# Fitting an antibody to an acyl carrier protein

This site on the acyl carrier protein from Acetobacteraceae mixes exposed hydrophobic side chains with acidic ones. A binder has to cover the first kind while accommodating the second, whose charges are costly to remove from water. The binder here is an antibody Fv. All structures and changes in binding described below come from computation rather than experiment.

Target: MINVQQNIAALASSEDVVLNALRVAVMRKLGSAGRRAPAIEDSSNLLEVGVVDSQGLLDLILEVEEVCGLMFDPGRINFEDGVTLRALALAFA

Starting Fv: VH: DVQLVESGGGLVQPGGSLRLSCTVSGISISDYPMTWVRQAPGKGLEYIGYIDSDGSTDYADSVKGRFTISKDTSKNTVYLQMNSLRAEDTAVYYCARYDPLRPIYDLWGQGTLVTVSS VL: DIQMTQSPSTLSASVGDRVTITCQSSQNLYSGRGLSWYQQKPGKAPKLLIYWGKFLQSGVPSRFSGSGSGTEFTLTISSLQPDDFATYYCAGSLTGPIWTFGQGTKLEIK

Here is the predicted structure of the unmutated complex.
């Protein structure tokens, strides 16, 4: 019973862990390009603000899968709805 | 709805040049990488190259140095300039949209036939 | 470079049959992130069926499914329909928009 409750709580917090991993990965890419990191909000479209290109987006997703031990579900996000940190975070499980 | 329409195919002699166009409607090519894929008669699909949203390009070794991909965002059109054509370049040429989130080629044009023959 | 090998090259089957096509990658594609399946009929462009090794593209019938991981992936048609006789391609990628296609599997009516 206690382990079931702890597992439910761990699942409920996984979104925040993924979101933090995404932020770290984005900051690393900006640092590598010699850019100062702007204040990137969870609702900022990463492609619109020029933080990543299409190749960088794939690298970001792969890095987060590896760091968090989760799998990206591309069926839970649409490119046309905007590629935001929050939208990406919700697509990992 | 999104459509990709290739044009400019035809008969050309070895050593010649030809420019293909891929006109896109329903989306902006500024937002997506666009790719060229060809298929020789009775053969499988072969990646040719792409142009990314930022204008950067890549090419398959079989065409590198002879083919150039460009775009005109004001016409929402991607181009494939083919130079020094060879008989083995005979194929149907498709353009396709790349969705980086899937990732995949999720939309394809109908293709245009290029025949390289004397 | 990544190489993709399909088997079989040709498959004969009847309507209602369950068919399986296998694709082998020279490189580890992990959970199938860079693995897709396409259907192509003569004179037509390829049509996407499966992406990320297992996800069904919108509008594709549920009798199509993909599975596998690492270097071996499978496309399955659970109950073959007349519209399913076509050539099938797998494609693999490690680096974004650069893809390598398998040689194709022609699925023919028995």
């Amino acid at each position: 019973m206690i382990n079931v409750q702890q597992n439910i709580a761990a699942l409920a917090s996984s979104e925040d862990v993924v979101l933090n991993a995404l932020r770290v990965a984005v900051m690393r890419k900006l640092g590598s390009a010699g850019r100062r990191a702007p204040a990137i909000e969870d609702s900022s479209n990463l492609l619109e603000v020029g933080v990543v290109d299409s190749q960088g987006l794939l690298d970001l997703i792969l890095e987060v899968e590896e760091v968090c031990g989760l799998m990206f579900d591309p069926g839970r996000i649409n490119f046309e709805d905007g590629v935001t940190l929050r939208a990406l975070a919700l697509a990992f499980a | 709805d999104v459509q990709l329409v290739e044009s400019g195919g035809g008969l050309v002699q070895p050593g010649g040049s030809l420019r293909l166009s891929c006109t896109v409607s329903g989306i902006s090519i500024s937002d997506y990488p666009m790719t060229w894929v060809r298929q020789a008669p009775g053969k499988g699909l072969e990646y040719i190259g792409y142009i990314d949203s930022d204008g950067s390009t890549d090419y398959a070794d079989s065409v590198k140095g002879r083919f150039t991909i460009s775009k005109d965002t004001s016409k929402n059109t991607v181009y494939l300039q083919m130079n020094s054509l060879r008989a083995e370049d005979t194929a149907v040429y498709y353009c396709a949209r790349y969705d980086p989130l899937r990732p995949i080629y999720d939309l394809w044009g109908q293709g245009t036939l290029v025949t390289v023959s004397s | 470079d990544i190489q993709m090998t399909q088997s079989p090259s040709t498959l004969s089957a009847s309507v209602g049959d369950r068919v399986t096509i296998t694709c082998q990658s020279s490189q580890n594609l992990y959970s199938g992130r860079g693995l897709s399946w396409y259907q192509q009929k003569p004179g037509k462009a390829p049509k996407l069926l499966i992406y990320w090794g297992k996800f069904l593209q919108s509008g594709v019938p549920s009798r199509f499914s993909g599975s596998g991981s690492g270097t071996e992936f499978t496309l399955t048609i659970s109950s073959l329909q007349p519209d399913d006789f076509a050539t099938y391609y797998c494609a693999g990628s490690l680096t974004g928009p650069i893809w390598t296609f398998g040689q194709g599997t022609k699925l023919e009516i028995k």

Numbering runs sequentially along each chain, not by an antibody scheme, and binder residues are marked heavy or light. At the start, heavy P100 and L101 lie against target F79, while light W52 covers target F72 and P74. Each mutant is made from, and compared with, the best design so far, called the reference.

## The heavy loops and their light-chain neighbours

What does heavy S28T/D31S do? S28 has no lasting contact with the target, and D31 grazes target F79.

Prediction: The modelled interface improves, and this mutant becomes the reference. Heavy S31 rests against target E48, while heavy T28 stays free. Removing a carboxylate near an acidic surface may help, though neither mutation is tested alone.

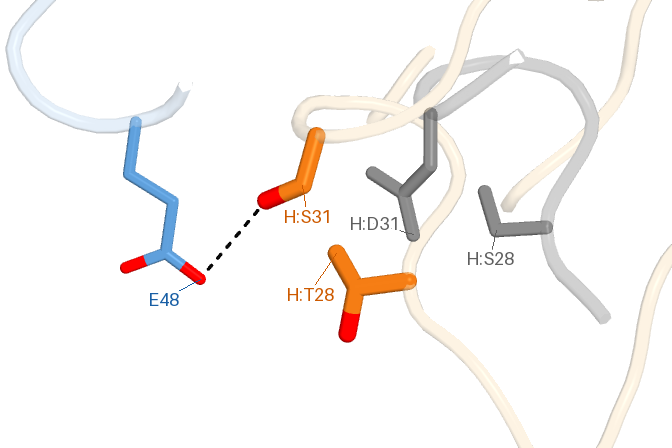
Heavy D31S and S28T are shown with target E48, with old side chains in gray, new ones in orange and target residues in blue. Here and below, any dashes link polar atoms that lie close in one sampled model; the text follows the consensus of the predictions, so the two can differ.

How does heavy S31P/D54E/Y98A fare? S31 contacts target E48, D54 sits against the like-charged target D53, and Y98 brushes target S54 and F79.

Prediction: A large predicted loss follows, with no reliable placement of the binder. Proline may distort its loop, or alanine may leave a cavity, but the effects cannot be separated.

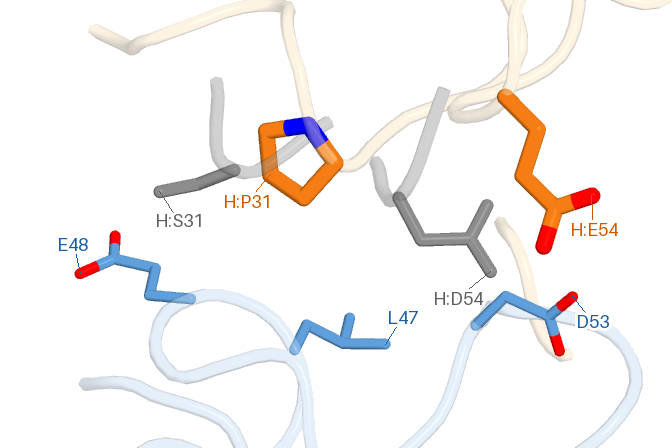
Heavy S31P and D54E appear with target L47, E48 and D53.

What happens with heavy P33Y/light P97S? Both prolines lightly touch target S54, and the heavy one also reaches target F79.

Prediction: The mutant comes out far behind in the prediction, and its contacts are uncertain. Proline restricts the backbone, so either replacement could change a loop's shape.

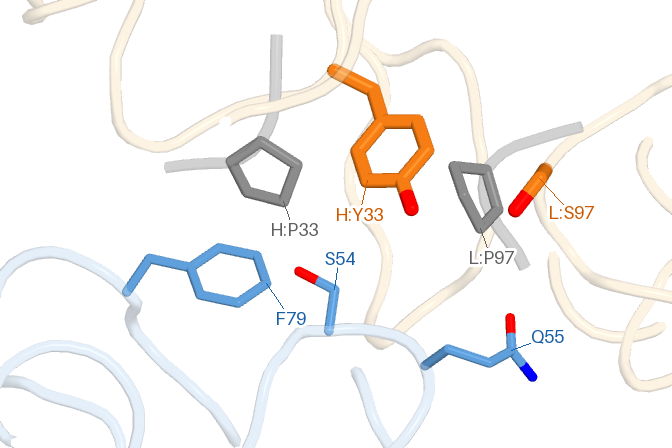
Heavy P33Y and light P97S are drawn with target S54, Q55 and F79.

What about heavy S53R/Y98W/R102W with light P97S? Heavy R102 hydrogen-bonds to the backbone of target P74 and I77. Heavy S53 skims target L47, V52 and D53, and the other two graze target S54.

Prediction: The modelled interface deteriorates sharply, leaving no dependable arrangement. Three enlarged side chains may be more than the site can accommodate.

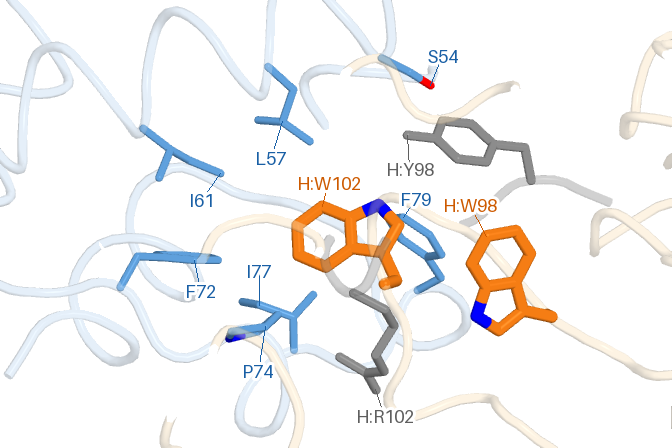
Heavy R102W and Y98W are shown with target residues including S54, P74 and F79.

How does heavy S56Y/light P97F compare? The serine is in marginal contact with target D53, as is the proline with target S54.

Prediction: It is inferior by the score, and the binder's position is unsettled. The rings may fit poorly, or the original residues may support their loops.

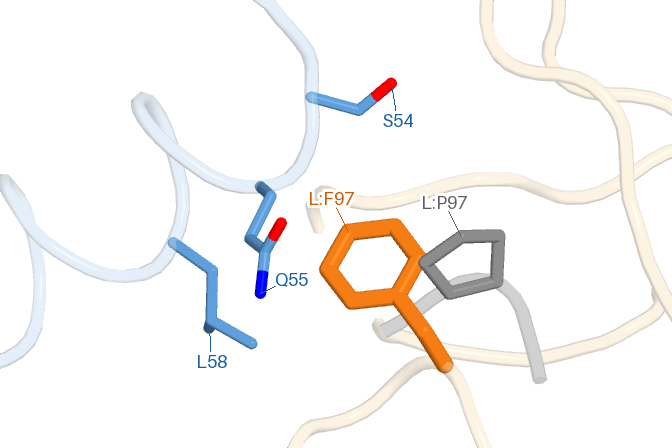
Light P97F appears with target S54, Q55 and L58.

What follows from heavy S53A/D54Y/R102M with light W52F? Heavy S53 and D54 border target D53, heavy R102 bonds to the target backbone, and light W52 covers target F72 and P74.

Prediction: The predicted loss is large, and no trustworthy complex emerges. Methionine cannot donate side-chain hydrogen bonds and phenylalanine offers less surface than tryptophan, but any of the mutations could contribute.

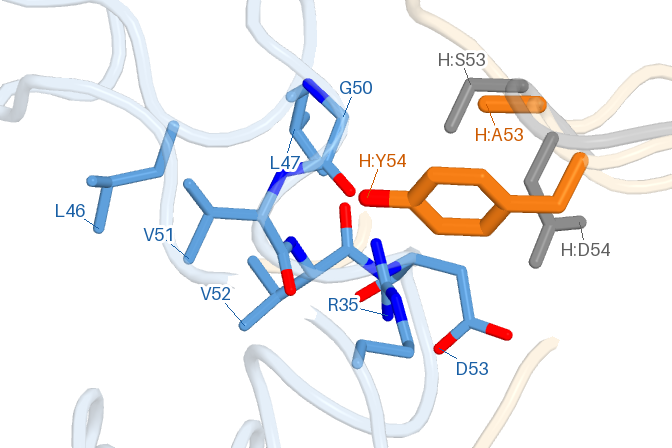
Heavy D54Y and S53A are laid onto the reference pose, with target residues including L47, V52 and D53.

What does moving charges through heavy S31N/Y32R/S53R/R97E do? S31 meets target E48, Y32 lies on target F79, S53 skims target L47, and R97 forms a salt bridge with target E80.

Prediction: This mutant comes out behind in the prediction. Heavy R32 and R53 form salt bridges with target E80 and E48, respectively, and heavy N31 grazes target F79. However, heavy E97 now puts a negative charge beside target E80, and that repulsion may outweigh the new pairings.

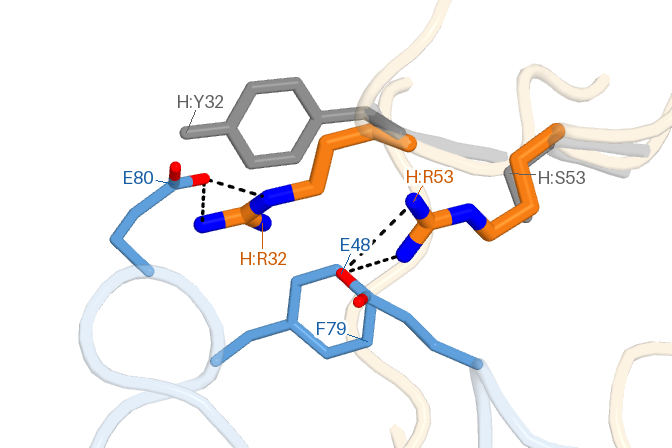
Heavy S53R and Y32R appear with target E48, F79 and E80, the old binder laid onto the new pose.

Where does heavy R102Y with light Y30R/K54R/F55Y stand? Heavy R102 and light F55 both contact target P74, while light Y30 and K54 have no regular partner.

Prediction: It is far inferior by the score. With no credible placement, contacts cannot explain why.

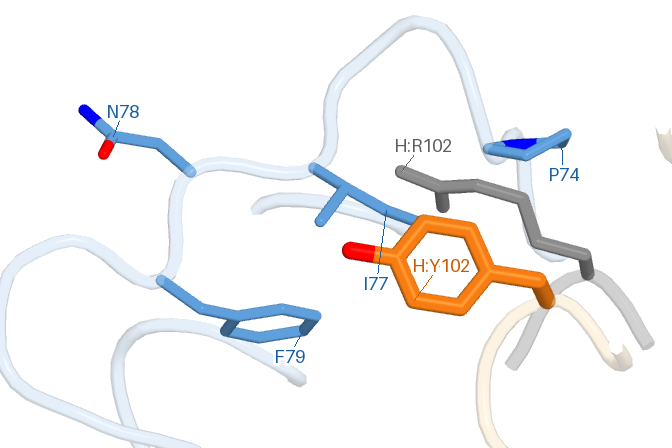
Heavy R102Y is drawn with target P74, I77, N78 and F79.

## Around target D53 and the P74 loop

What does heavy S56N do alone? The serine only just reaches target D53.

Prediction: The result is a predicted loss, with the binder's position in doubt. Since tyrosine here also belongs to a losing mutant, the loop may prefer a small serine despite its scant contact.

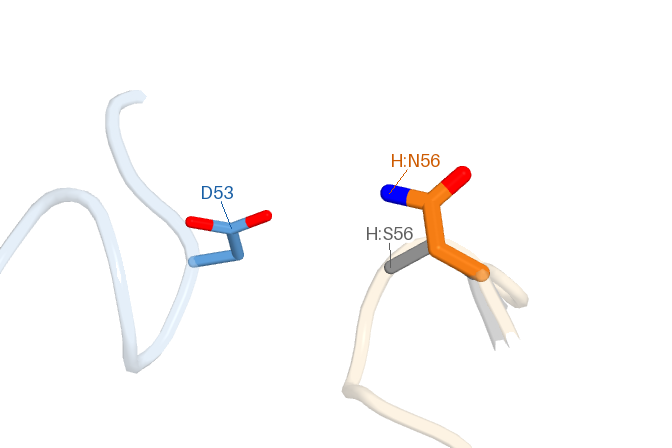
Heavy S56N is laid onto the reference pose beside target D53.

And heavy D52Y alone? The aspartate lies near the like charge of target D53 and hydrogen-bonds to target S54, including its backbone.

Prediction: The modelled interface deteriorates greatly, and no clear pose remains. Lost hydrogen bonds or added bulk probably cost more than is saved by removing the repulsion.

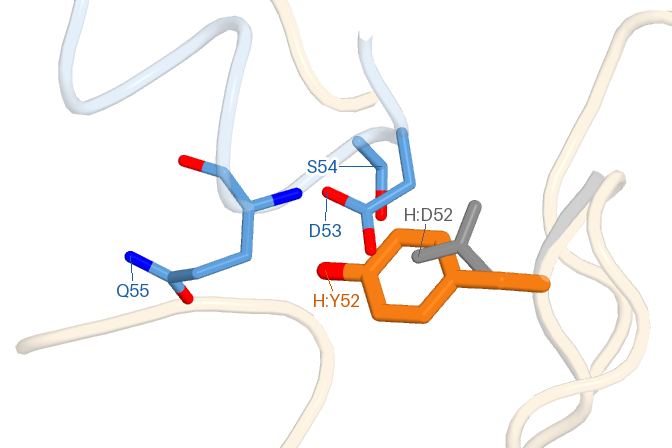
Heavy D52Y is laid onto the reference pose with target D53, S54 and Q55.

How does heavy S56D/D99L/R102H with light Y30R fare? Heavy S56 brushes target D53, heavy D99 contacts target F79, and heavy R102 bonds to the target backbone. Light Y30 is unengaged.

Prediction: It comes out far behind in the prediction, without a dependable structure. A new acid near target D53 is one plausible cause, and a reshaped heavy CDR3 loop is another.

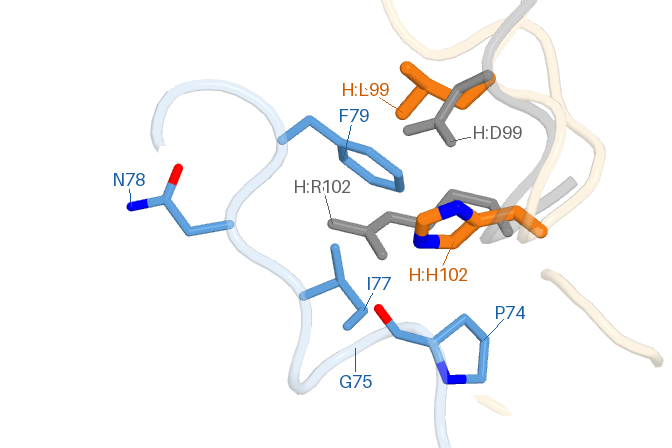
Heavy R102H and D99L appear with target residues including P74, I77 and F79.

What comes of heavy D54S/R102H with light F55Q? Heavy D54 presses against target D53, heavy R102 bonds to the backbone of target P74 and I77, and light F55 rests on target P74.

Prediction: A predicted gain makes this the reference. Heavy S54 hydrogen-bonds to target D53, heavy H102 keeps the backbone bonds, and light Q55 has no lasting contact. Trading repulsion for a hydrogen bond is a likely explanation, though that mutation is not isolated.

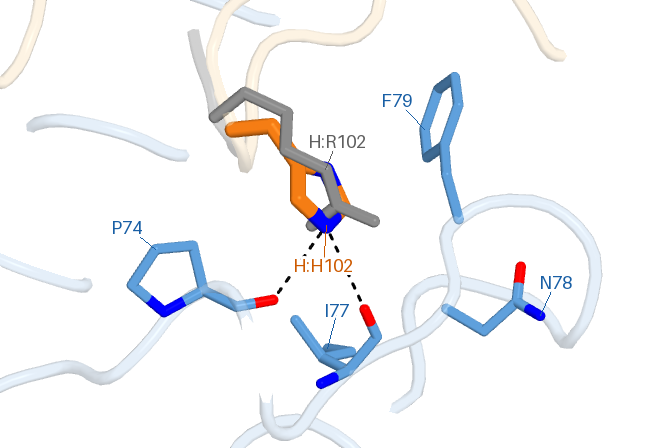
Heavy R102H is shown with target P74, I77, N78 and F79.

What is the effect of heavy D52E/R97H/D99E? D52 bonds to target S54, R97 pairs with target E80, and both R97 and D99 contact target F79.

Prediction: By the score it is far inferior, and its pose is unresolved. Longer acids may misplace their carboxylates, while histidine, being mostly neutral, is a poor substitute in a salt bridge.

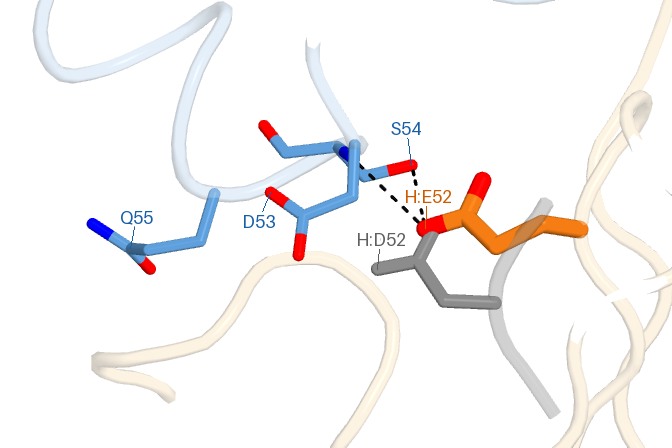
Heavy D52E appears with target D53, S54 and Q55.

## The surface from target F79 to L58

How does heavy Y32W/H102Y with light G34T/G96S compare? Heavy Y32 lies on target F79, and heavy H102 bonds to the target backbone. Light G34 has no stable contact, and light G96 grazes target Q55.

Prediction: The mutant comes out ahead in the prediction and becomes the reference. The binder shifts, with heavy W32 covering target F79 and hydrogen-bonding to target E80. Light T34 just reaches target L58, light Y30 meets target L62, and light S96 still grazes target Q55. Heavy Y102 stays on target P74 without the backbone bonds, and heavy S54 loses its bond to target D53. Broader packing may repay those losses, but no single mutation can take the credit.

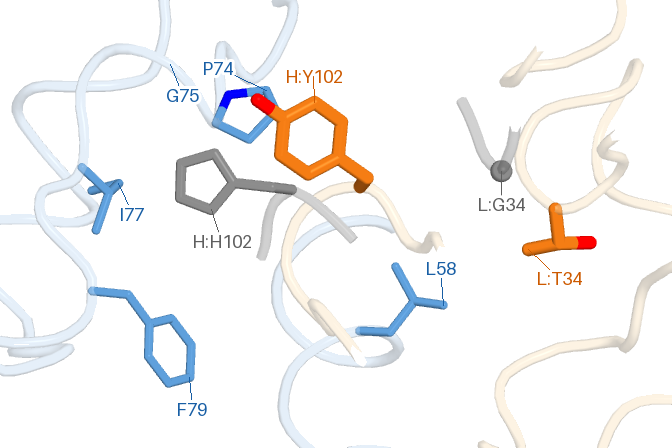
Heavy H102Y and light G34T are drawn with target residues including L58, P74 and I77.

What does an extra methyl group do in heavy S53T? The serine now skims only target L47.

Prediction: The modelled interface deteriorates. Heavy T53 makes only glancing contact with target L47 and F79, which does not explain the loss. Its branched side chain may suit the loop less well.

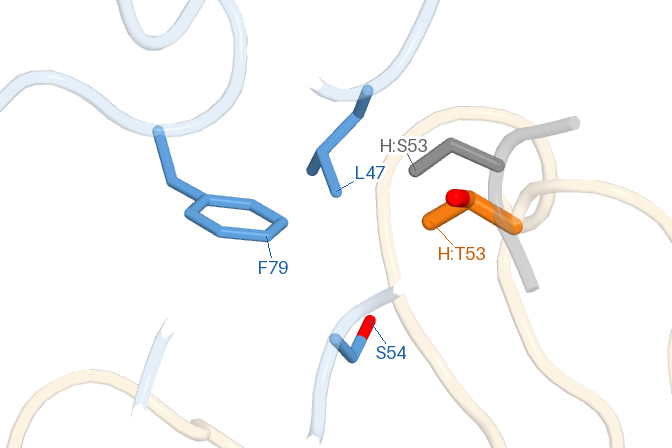
Heavy S53T is shown with target L47, S54 and F79.

What if heavy Y102H restores histidine? The tyrosine rests against target P74.

Prediction: The two are about level by the score, so the reference keeps tyrosine. Heavy H102 regains the backbone bonds to target P74 and I77, while heavy T28 and W32 lose their bonds to target E80. These effects may cancel, and the tie suggests that heavy H102Y alone does not account for the earlier gain.

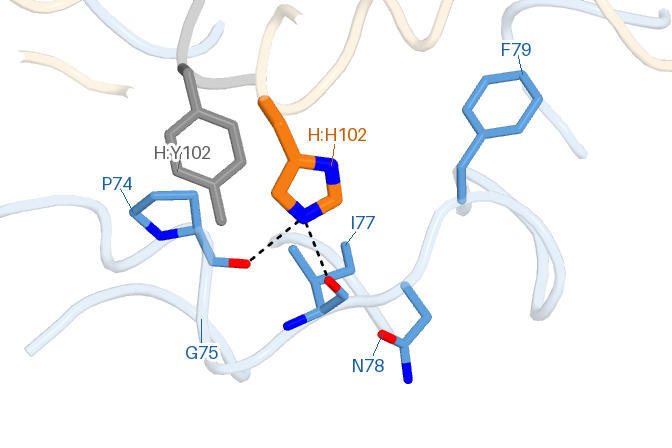
Heavy Y102H appears with target residues including P74, I77 and F79.

How does heavy P100L fare? The proline nestles against target S54, L57 and F79.

Prediction: There is a large predicted loss. Heavy L100 keeps those partners and adds target L58, while heavy W32 loses its packing against target E80. Proline's compact ring probably holds a loop shape that matters more than extra reach.

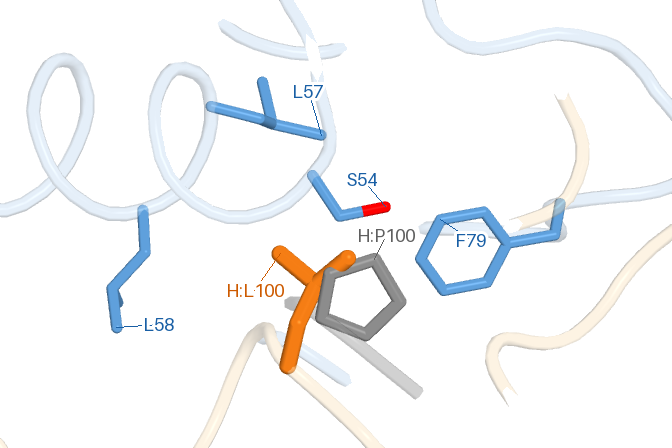
Heavy P100L is drawn with target S54, L57, L58 and F79.

What does light T34L do? The threonine only brushes target L58.

Prediction: This mutant is superior by the score and becomes the reference. Light L34 settles against target L58, heavy I27 now meets target E80, and heavy S53 meets target L47 and E48. A longer, nonpolar side chain plausibly closes a gap beside the target leucine.

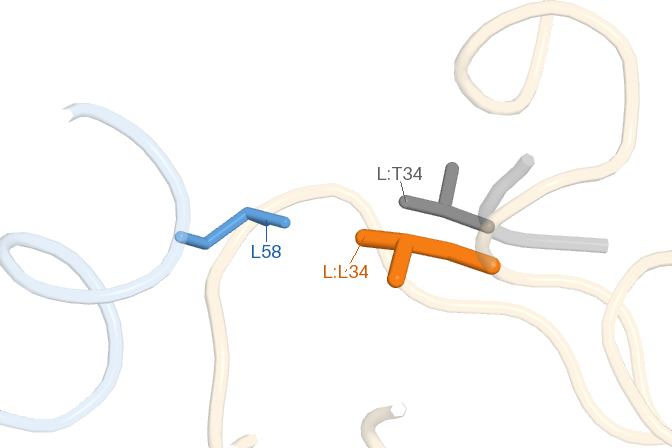
Light T34L is shown with target L58.

## The whole interface

The best design overall carries heavy S28T/D31S/Y32W/D54S/R102Y and light G34L/F55Q/G96S. It shows a large predicted gain over the start, and its interface is modelled with confidence.

Final Fv: VH: DVQLVESGGGLVQPGGSLRLSCTVSGITISSWPMTWVRQAPGKGLEYIGYIDSSGSTDYADSVKGRFTISKDTSKNTVYLQMNSLRAEDTAVYYCARYDPLYPIYDLWGQGTLVTVSS VL: DIQMTQSPSTLSASVGDRVTITCQSSQNLYSGRLLSWYQQKPGKAPKLLIYWGKQLQSGVPSRFSGSGSGTEFTLTISSLQPDDFATYYCAGSLTSPIWTFGQGTKLEIK

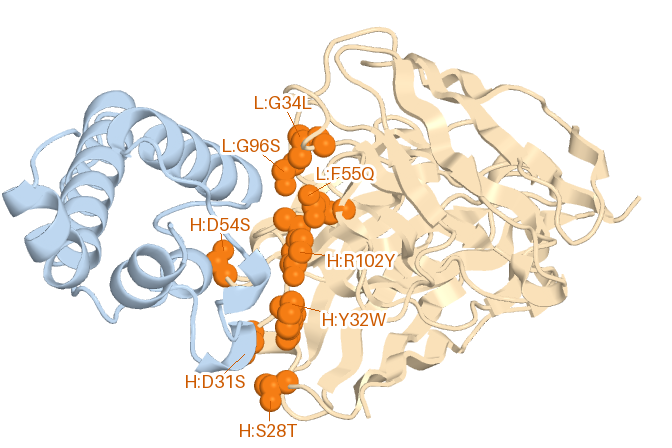
The final complex has the target in pale blue and the binder in pale orange, with side chains that differ from the start as orange spheres.

The predictions favor a hydrophobic centre, with heavy P100 and L101 against target L57 and F79. Heavy W32 and P33 add cover over target F79, and the tryptophan also hydrogen-bonds to target E80. On the light chain, L34 meets target L58 and is the one gain traced to a single mutation. Light Y30 and R33 cover target L62, with the arginine also pairing with target E65. Light W52 and heavy position 102 cover target P74, and histidine and tyrosine serve about equally at that heavy position.

Near the target's acids E48 and D53, the predictions favor small, neutral side chains, with serine at heavy 31, 53, 54 and 56. The evidence for heavy 31 and 54 comes only from combined mutations. Not every acid should go, since replacing heavy D52 with tyrosine brings a large predicted loss.

The predictions also argue against enlarging heavy S53 or S56, exchanging heavy P100 for leucine and, less directly, placing an acid at heavy 97 beside target E80. Added bulk appears useful where it reaches uncovered hydrophobic surface without disturbing the shape of a loop.